# Side-chain replacements in a minibinder against a PqqD family protein

The target was an HPr-rel-A system PqqD family protein from Thioalkalivibrio. Its binding site lay across a set of strands, the adjoining loops and a short helical stretch.

Target sequence: MSVSEESLALIPLPAAHVRAWGESVVVYDQRCGETHVLQPPLIDIFQALQEGPMTPATLFEYLEQRYDATEGDLVDAMQAGLSQLRQHDLIRVSPESRDA

Starting minibinder, 89 residues: MNLFKNYSEKQKKKLVKEMKEILKEFEEVEKKLLNPKNKNDEDERAKFHVFMAYGKIALEYEDELKEIFSKEKFKKIKSLVKRAEKILN

Backbone model:
Amino acid sequence: MSVSEESLALIPLPAAHVRAWGESVVVYDQRCGETHVLQPPLIDIFQALQEGPMTPATLFEYLEQRYDATEGDLVDAMQAGLSQLRQHDLIRVSPESRDA
Amino acid sequence: MNLFKNYSEKQKKKLVKEMKEILKEFEEVEKKLLNPKNKNDEDERAKFHVFMAYGKIALEYEDELKEIFSKEKFKKIKSLVKRAEKILN
């Protein structure tokens, strides 16, 4: 499977902008005033990245520990979830760490 | 889409507990934002956007949630959405 070497990071999201309820997480993006509802399996990717930036390889290991699925299914789910987070402009590729 | 239909009884009890907490926090944030000194507090306003989104979800999925939320609870949620919209706008 193709694995990117670049770290993925959530945009800065203060705790007040994020709230879980049931199996969903709502994210308020103050930059555009949009509210996003994240559902499984996307929320697991979001929650992993809340712990800090991760390469795709590290993110895959995180998901593998939590799901009993084939490697191919996990890769597909991870790629689809990352695509959705990028479409919502909630993640960035970060070749370097910043204290912003 | 059926966000809540297949929840276990444990998950349903957790949903009820979490919604109670959201409604309680909403009332406290509302008090803060009605004070002119806090009117433009970005974090408190962001909480309102989040609470309002969950209120709208609960109302949209009322048919799925009616067996675990009372009609009185839905009235409170509807009131939350209306009050949040008024304060944020």
């Amino acid at each position: 499977m193709s694995v990117s070497e670049e770290s993925l990071a959530l945009i800065p999201l203060p705790a007040a902008h994020v709230r879980a309820w049931g199996e969903s997480v709502v994210v308020y993006d103050q930059r555009c005033g949009e509210t996003h509802v994240l559902q499984p399996p996307l929320i697991d990717i979001f929650q992993a990245l809340q712990e800090g930036p991760m390469t795709p390889a590290t993110l895959f290991e995180y998901l593998e520990q939590r799901y009993d699925a084939t490697e191919g299914d996990l890769v597909d789910a991870m790629q689809a979830g990352l695509s959705q987070l990028r479409q919502h402009d909630l993640i960035r590729v970060s070749p370097e760490s910043r204290d912003a | 889409m059926n966000l809540f239909k297949n929840y276990s009884e444990k998950q349903k009890k957790k949903l009820v507990k979490e919604m109670k907490e959201i409604l309680k926090e909403f009332e406290e944030v509302e008090k803060k934002l009605l004070n002119p000194k806090n009117k433009n507090d970005e974090d408190e306003r962001a909480k309102f956007h989040v609470f309002m989104a969950y209120g709208k979800i609960a109302l949209e999925y009322e048919d799925e949630l009616k067996e675990i939320f009372s009609k009185e609870k839905f009235k409170k949620i509807k009131s939350l959405v209306k009050r949040a919209e008024k304060i944020l706008n």

Binder helix 1 and nearby loops gathered around target Trp21, while helix 2 ran from target Ala16 and Gln30 across Tyr28, Arg19 and Val26. All structures and binding outcomes here were computed, with no affinity measurements behind them. Each trial was compared with the reference, meaning the best design up to that point. Replacements always refer to the binder.

## Trial 1

With p.Glu18Leu and p.Glu42Gln applied, predicted binding went down. Binder Glu18 had rested against target Trp21 and hydrogen-bonded to the Gly22 backbone, while binder Glu42 had bonded to target Gln30. A leucine side chain cannot hydrogen-bond, and glutamine lacks glutamate's charge. The variant had no reliable pose, however, so neither explanation could be checked.

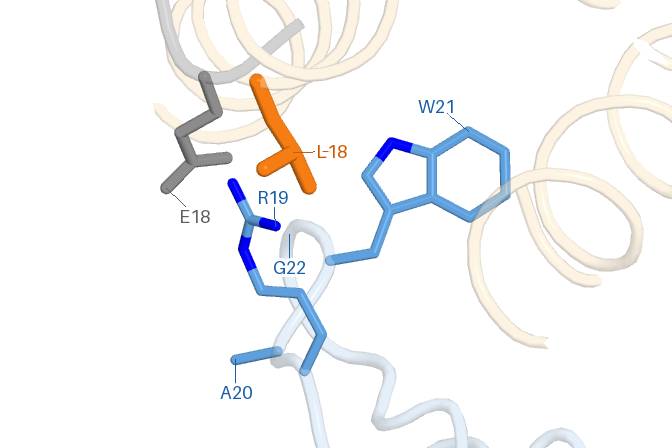
The p.Glu18Leu site, with the old side chain in gray, the new in orange, and target Arg19, Ala20, Trp21 and Gly22 in blue. These views use one predicted model apiece and draw its polar contacts as dashes; some don't hold up in repeat predictions, and the text doesn't count them.

## Trial 2

Modelled affinity following p.Leu15Met and p.Met19Ile turned out lower. Both original helix 1 residues had packed against target Trp21, and the new complex could not be placed with confidence. Since the replacements remained hydrophobic, shape may have mattered around the indole ring.

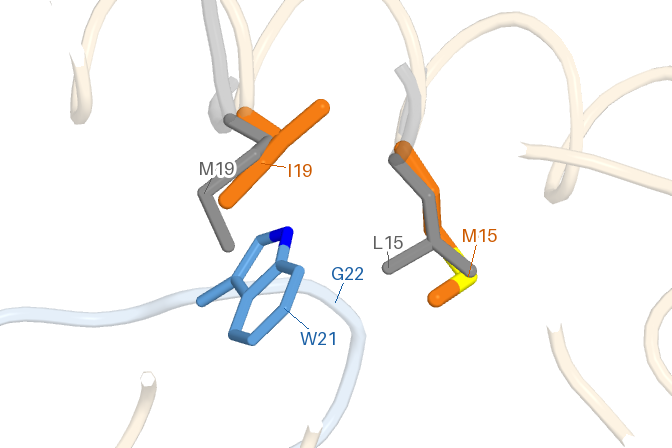
Replacements p.Leu15Met and p.Met19Ile beside target Trp21 and Gly22.

## Trial 3

Together, p.Leu15Ala and p.Glu18Lys seemed to diminish predicted affinity. Alanine removed most of a side chain that had touched target Trp21, and lysine reversed a charge near target Arg19. Either could have been costly, but no dependable structure emerged.

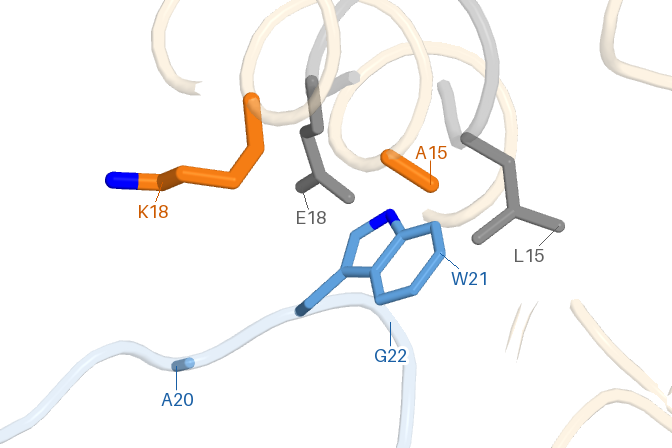
Replacements p.Leu15Ala and p.Glu18Lys near target Ala20, Trp21 and Gly22.

## Trial 4

For p.Glu42His and p.Asp43Phe, the prediction was reduced binding. In helix 2, Glu42 had bonded to target Gln30 and Asp43 had lain against target Ala16. Rings may have suited this edge of the site less well than acidic groups, although the new contacts remained uncertain.

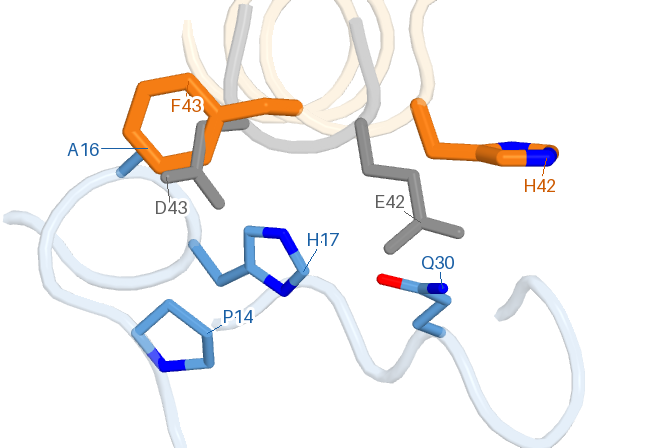
Replacements p.Glu42His and p.Asp43Phe with target Pro14, Ala16, His17 and Gln30.

## Trial 5

The computed outcome for p.Phe4Ser and p.Leu15Phe, against the reference, was a loss. Binder loop residue Phe4 and helix residue Leu15 had both helped enclose target Trp21. Removing bulk at one position and adding it at the other plausibly distorted that enclosure, but the model settled on no convincing arrangement.

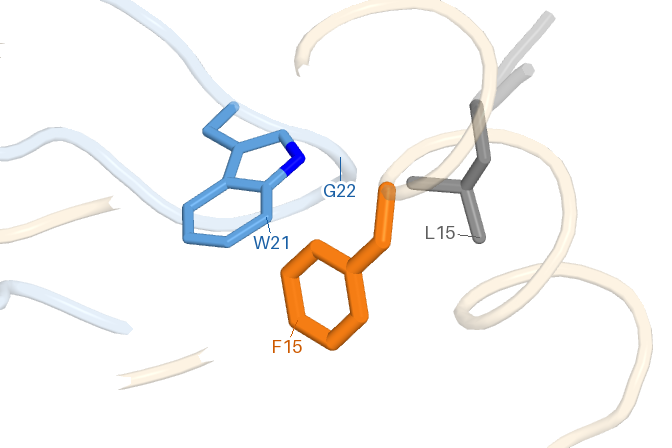
Replacement p.Leu15Phe next to target Trp21 and Gly22.

## Trial 6

When p.Glu18Met and p.His49Ile were applied, expected binding fell. Binder Glu18 had bonded to the target Gly22 backbone, and His49 in helix 2 had both packed against and bonded to target Tyr28. Nonpolar side chains are poor substitutes for such bonding partners, though the uncertain pose left the cause open.

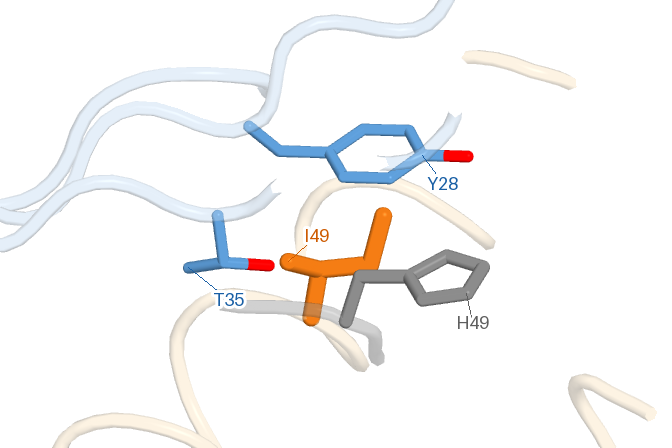
Replacement p.His49Ile, laid onto the earlier design's pose, with target Tyr28 and Thr35.

## Trial 7

Predicted affinity after p.Glu25Ile and p.Glu42Arg came out lower. Isoleucine could not preserve the salt bridge from Glu25 in helix 1 to target Arg19, and arginine put a long cation where an acid had met target Gln30. No trustworthy complex was obtained, and the starting design remained the reference.

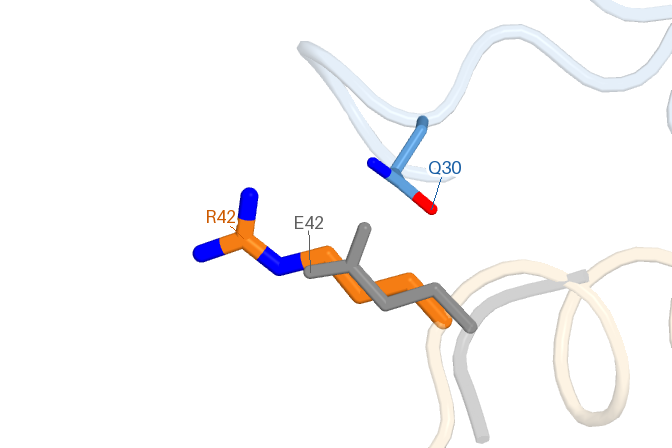
Replacement p.Glu42Arg beside target Gln30.

## Trial 8

The pair p.Glu42Asp and p.Tyr54His appeared to enhance modelled affinity greatly. The shorter Asp42 kept the hydrogen bond to target Gln30 and also packed against it. Farther along helix 2, Tyr54 had bonded to the target backbone at Arg19, Trp21, Ser24 and Val26. His54 retained only the Arg19 bond, while still packing against all of those residues.

A longer contact list was therefore no guarantee of a better design. The smaller imidazole may have fitted the strands more comfortably, but neither replacement could be credited alone. Both were carried into the new reference.

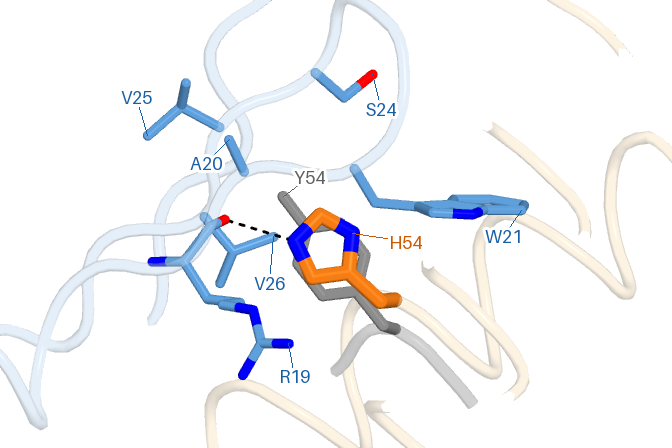
Replacement p.Tyr54His among target Arg19, Ala20, Trp21, Ser24, Val25 and Val26.

## Trial 9

For p.Asn2Lys and p.Lys47Thr, the predicted call was stronger binding. Binder loop position 2 made no persistent target contact before or after. In helix 2, Lys47 had simply leaned on target Ala16, whereas Thr47, with its short hydroxyl-bearing side chain, hydrogen-bonded to that residue's backbone.

Elsewhere, binder Leu3 gained packing with target Glu23, and binder Phe51 with target Arg19. Binder Tyr7 and Glu18 lost their bonds to the target backbone, and Ile57 lost a contact with target Trp21. The threonine bond was a plausible cause of the gain, though it was not tested alone. Both replacements joined the reference.

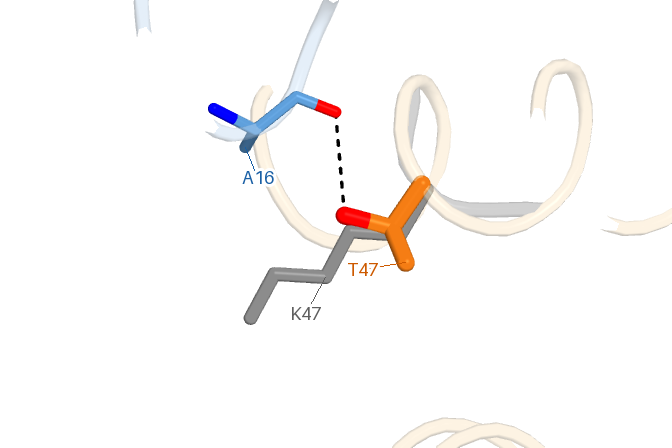
Replacement p.Lys47Thr next to target Ala16.

## Trial 10

Relative to the updated reference, the computed outcome for p.Phe51Trp and p.Phe69Gln was a large loss. Phe51 in helix 2 had contacted target Arg19, and binder loop residue Phe69 had contacted target Trp21. Crowding by tryptophan or lost aromatic packing could have been responsible, but the variant could not be positioned reliably.

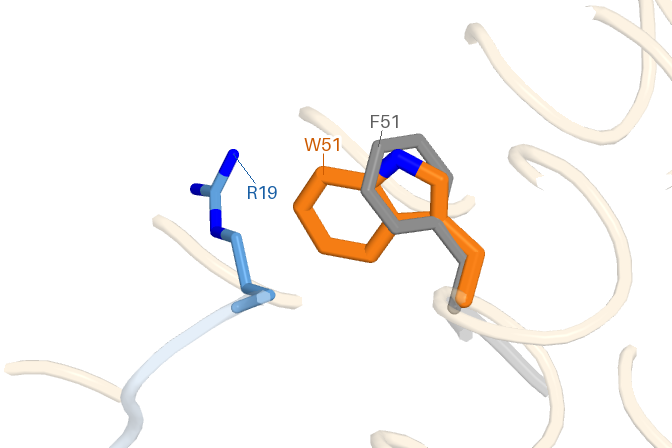
Replacement p.Phe51Trp beside target Arg19.

## Trial 11

With p.Leu15Lys and p.His49Leu applied, predicted binding dropped sharply. Lysine introduced a charge into the hydrophobic group around target Trp21, and leucine removed the ring that had lain against target Tyr28. Burying a charge is generally costly, although no credible pose showed whether that happened.

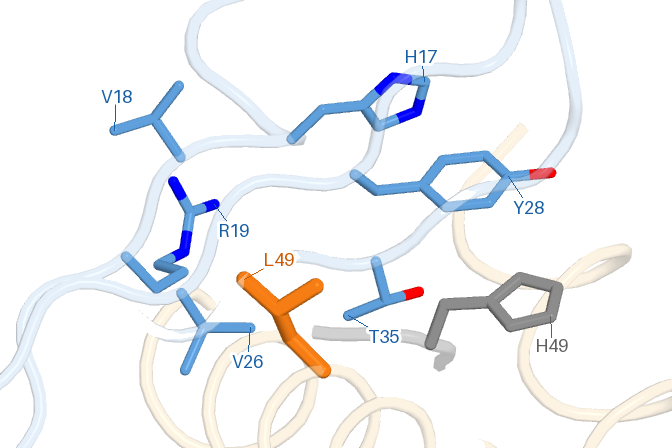
Replacement p.His49Leu with target His17, Val18, Arg19, Val26, Tyr28 and Thr35.

## Trial 12

Modelled affinity following p.Glu18Val and p.Val50Tyr turned out much lower. Binder Glu18 had only grazed the target in this reference, whereas Val50 had nestled among target His17, Arg19 and Val26. Overfilling that space with tyrosine seemed the likelier problem, but the new geometry was unresolved.

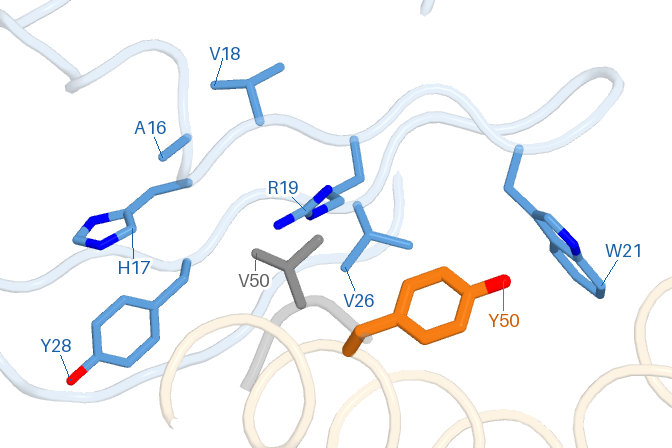
Replacement p.Val50Tyr amid target residues including His17, Arg19, Val26 and Tyr28.

## Trial 13

Combining p.Asp43Glu and p.Ala53Gly seemed to diminish predicted affinity severely. The longer Glu43 still touched target Ala16 but lacked the hydrogen bond that Asp43 had made to target His17 in the reference. Gly53, without alanine's methyl group, scarcely reached target Val26, and glycine also tends to destabilize helices.

The binder's Thr47 bond was lost too, along with the packing of Phe51 on target Arg19 and of Leu3 on target Glu23. New contacts to target Gly22 and Val25 apparently did not compensate.

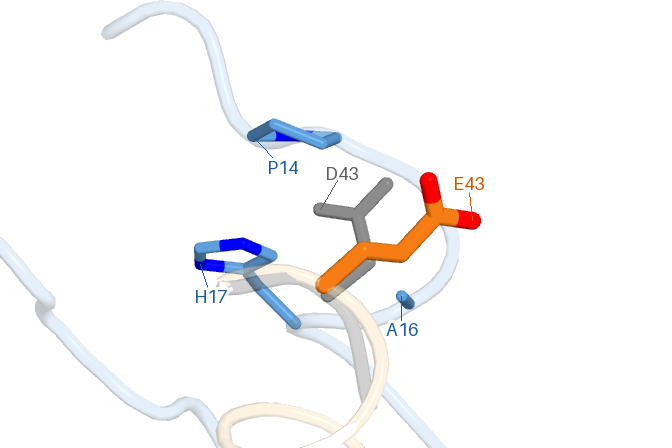
Replacement p.Asp43Glu near target Pro14, Ala16 and His17.

## Trial 14

The prediction for p.Leu3Lys and p.His49Thr was weaker binding. Binder loop residue Leu3 had packed against target Glu23 and Gln39, but lysine found no lasting partner, despite the nearby acid. Thr49 still met target Tyr28, and Glu18 regained its bond to target Gly22. This suggested that the loop packing mattered, without excluding a cost from losing the histidine.

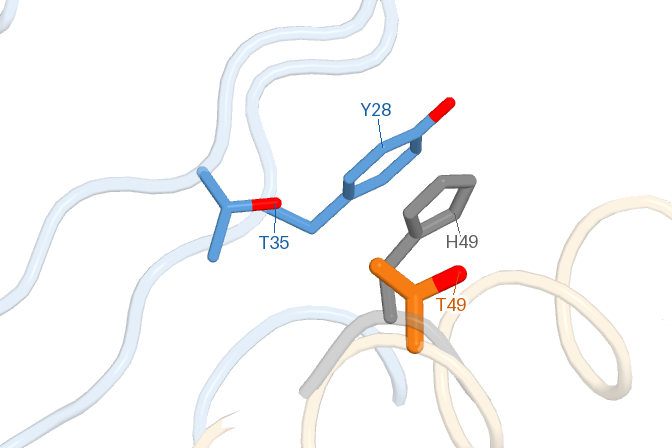
Replacement p.His49Thr beside target Tyr28 and Thr35.

## Trial 15

Against the reference, the modelled outcome for p.Asp43Ile and p.His54Asn was a loss. Ile43 lacked the bond to target His17 and only brushed Ala16. Asn54 lost the bond to the target Arg19 backbone and hardly reached the strands, so polarity alone apparently could not replace the ring. Binder Asp42, Thr47 and Phe51 also lost contacts, while Ile57 regained target Trp21.

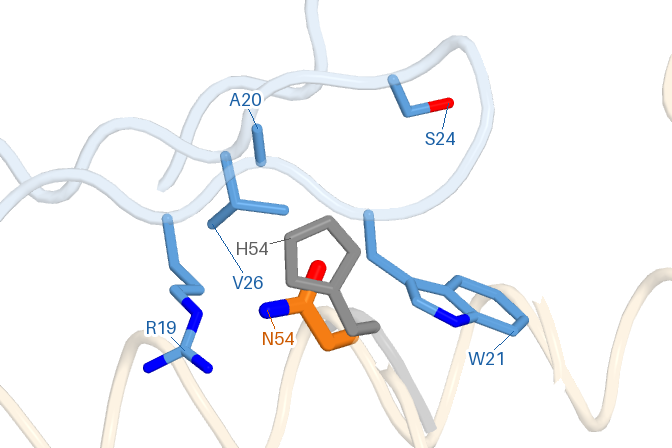
Replacement p.His54Asn with target Arg19, Ala20, Trp21, Ser24 and Val26.

## Trial 16

When p.Leu3Phe and p.Thr47Leu were applied, expected binding fell steeply. Phe3 kept contact with target Gln39 but not Glu23. Leu47, having no hydroxyl, touched target Ala16 without bonding to it. Binder Phe51 also left target Arg19, and His54 left target Ser24. Hydrogen bonds returned at binder Tyr7, Gln11 and Glu18, but evidently did not offset the changes.

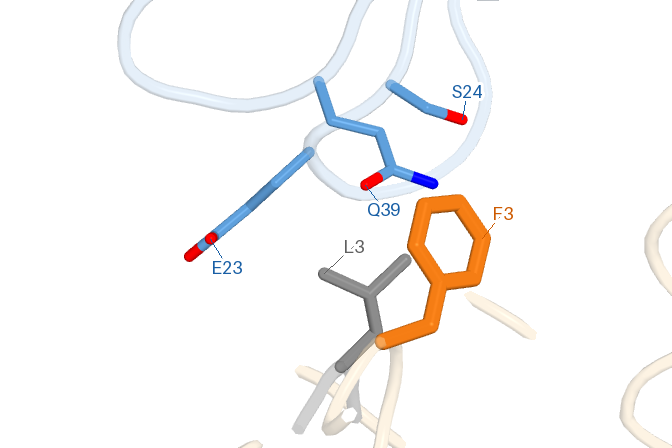
Replacement p.Leu3Phe near target Glu23, Ser24 and Gln39.

## Trial 17

Computed affinity after p.Tyr7Asn and p.Thr47Tyr came out far lower. Binder loop residue Tyr7 had rested on target Glu23, and Thr47 had bonded to target Ala16. Tyrosine holds its hydroxyl much farther out than threonine and probably could not reproduce that bond, though no firm pose was available to confirm this.

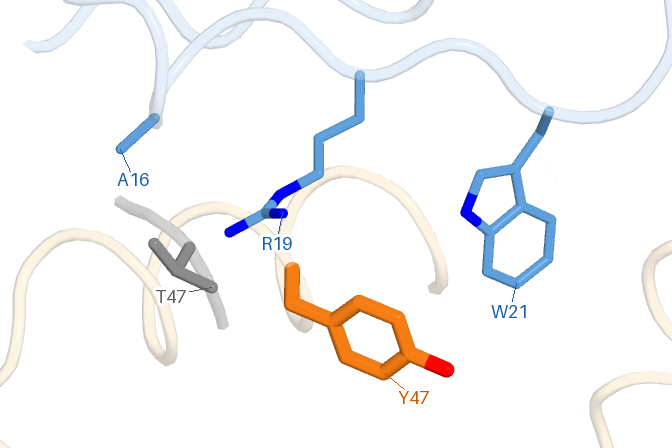
Replacement p.Thr47Tyr with target Ala16, Arg19 and Trp21.

## Trial 18

Together, p.His49Tyr and p.His54Leu appeared to reduce predicted affinity. Tyr49 maintained packing with target Tyr28. Leu54 still lay against target Arg19, Trp21 and Val26, but lost the Ser24 contact and the Arg19 backbone bond. Hydrophobic packing alone therefore seemed insufficient at position 54, although the tyrosine may have contributed.

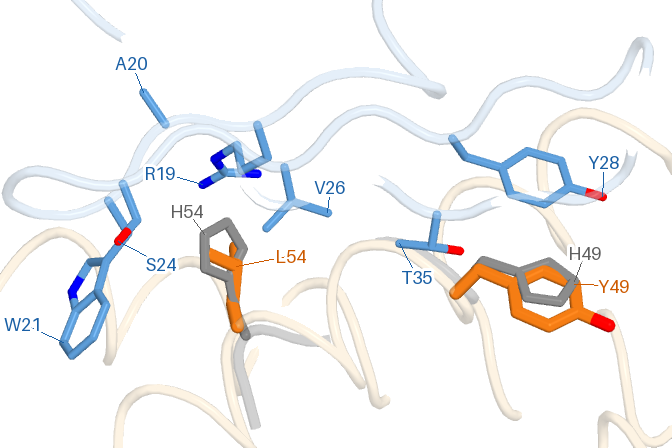
Replacements p.His49Tyr and p.His54Leu with target residues including Arg19, Trp21, Ser24, Val26 and Tyr28.

## The best design and what the target favored

The best design came from trial 9 and carried p.Asn2Lys, p.Glu42Asp, p.Lys47Thr and p.Tyr54His. It was predicted to bind far better than the starting design, with a confidently modelled interface.

Final sequence: MKLFKNYSEKQKKKLVKEMKEILKEFEEVEKKLLNPKNKNDDDERATFHVFMAHGKIALEYEDELKEIFSKEKFKKIKSLVKRAEKILN

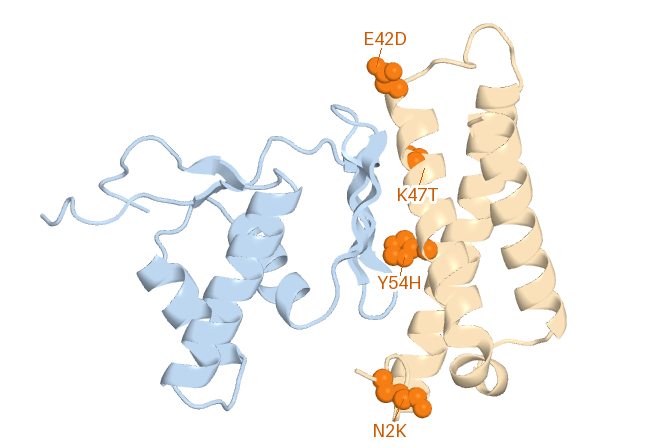
The whole final complex, with the target in pale blue, the binder in pale orange and side chains that differ from the start as orange spheres.

Because all replacements came in pairs, preferences at single positions remained inferences. Along binder helix 2, the predictions favored compact polar side chains with suitable reach: Asp42 for target Gln30, Asp43 for target His17, Thr47 for the target Ala16 backbone and His54 for the target Arg19 backbone. Between them, small nonpolar Ala46, Val50 and Ala53 lay close to the target, while the rings of His49 and Phe51 met target Tyr28 and Arg19, respectively.

The predictions also favored keeping hydrophobic binder Phe4, Leu15, Met19, Ile22, Ala58 and Phe69 around target Trp21, acidic Glu25 opposite target Arg19, and Leu3 and Tyr7 against target Glu23. They argued against reshaping the Trp21 enclosure or making it polar, adding bulk at binder positions 47, 50 or 51, placing glycine at 53, and giving up the hydrogen bonds at 43, 47 or 54.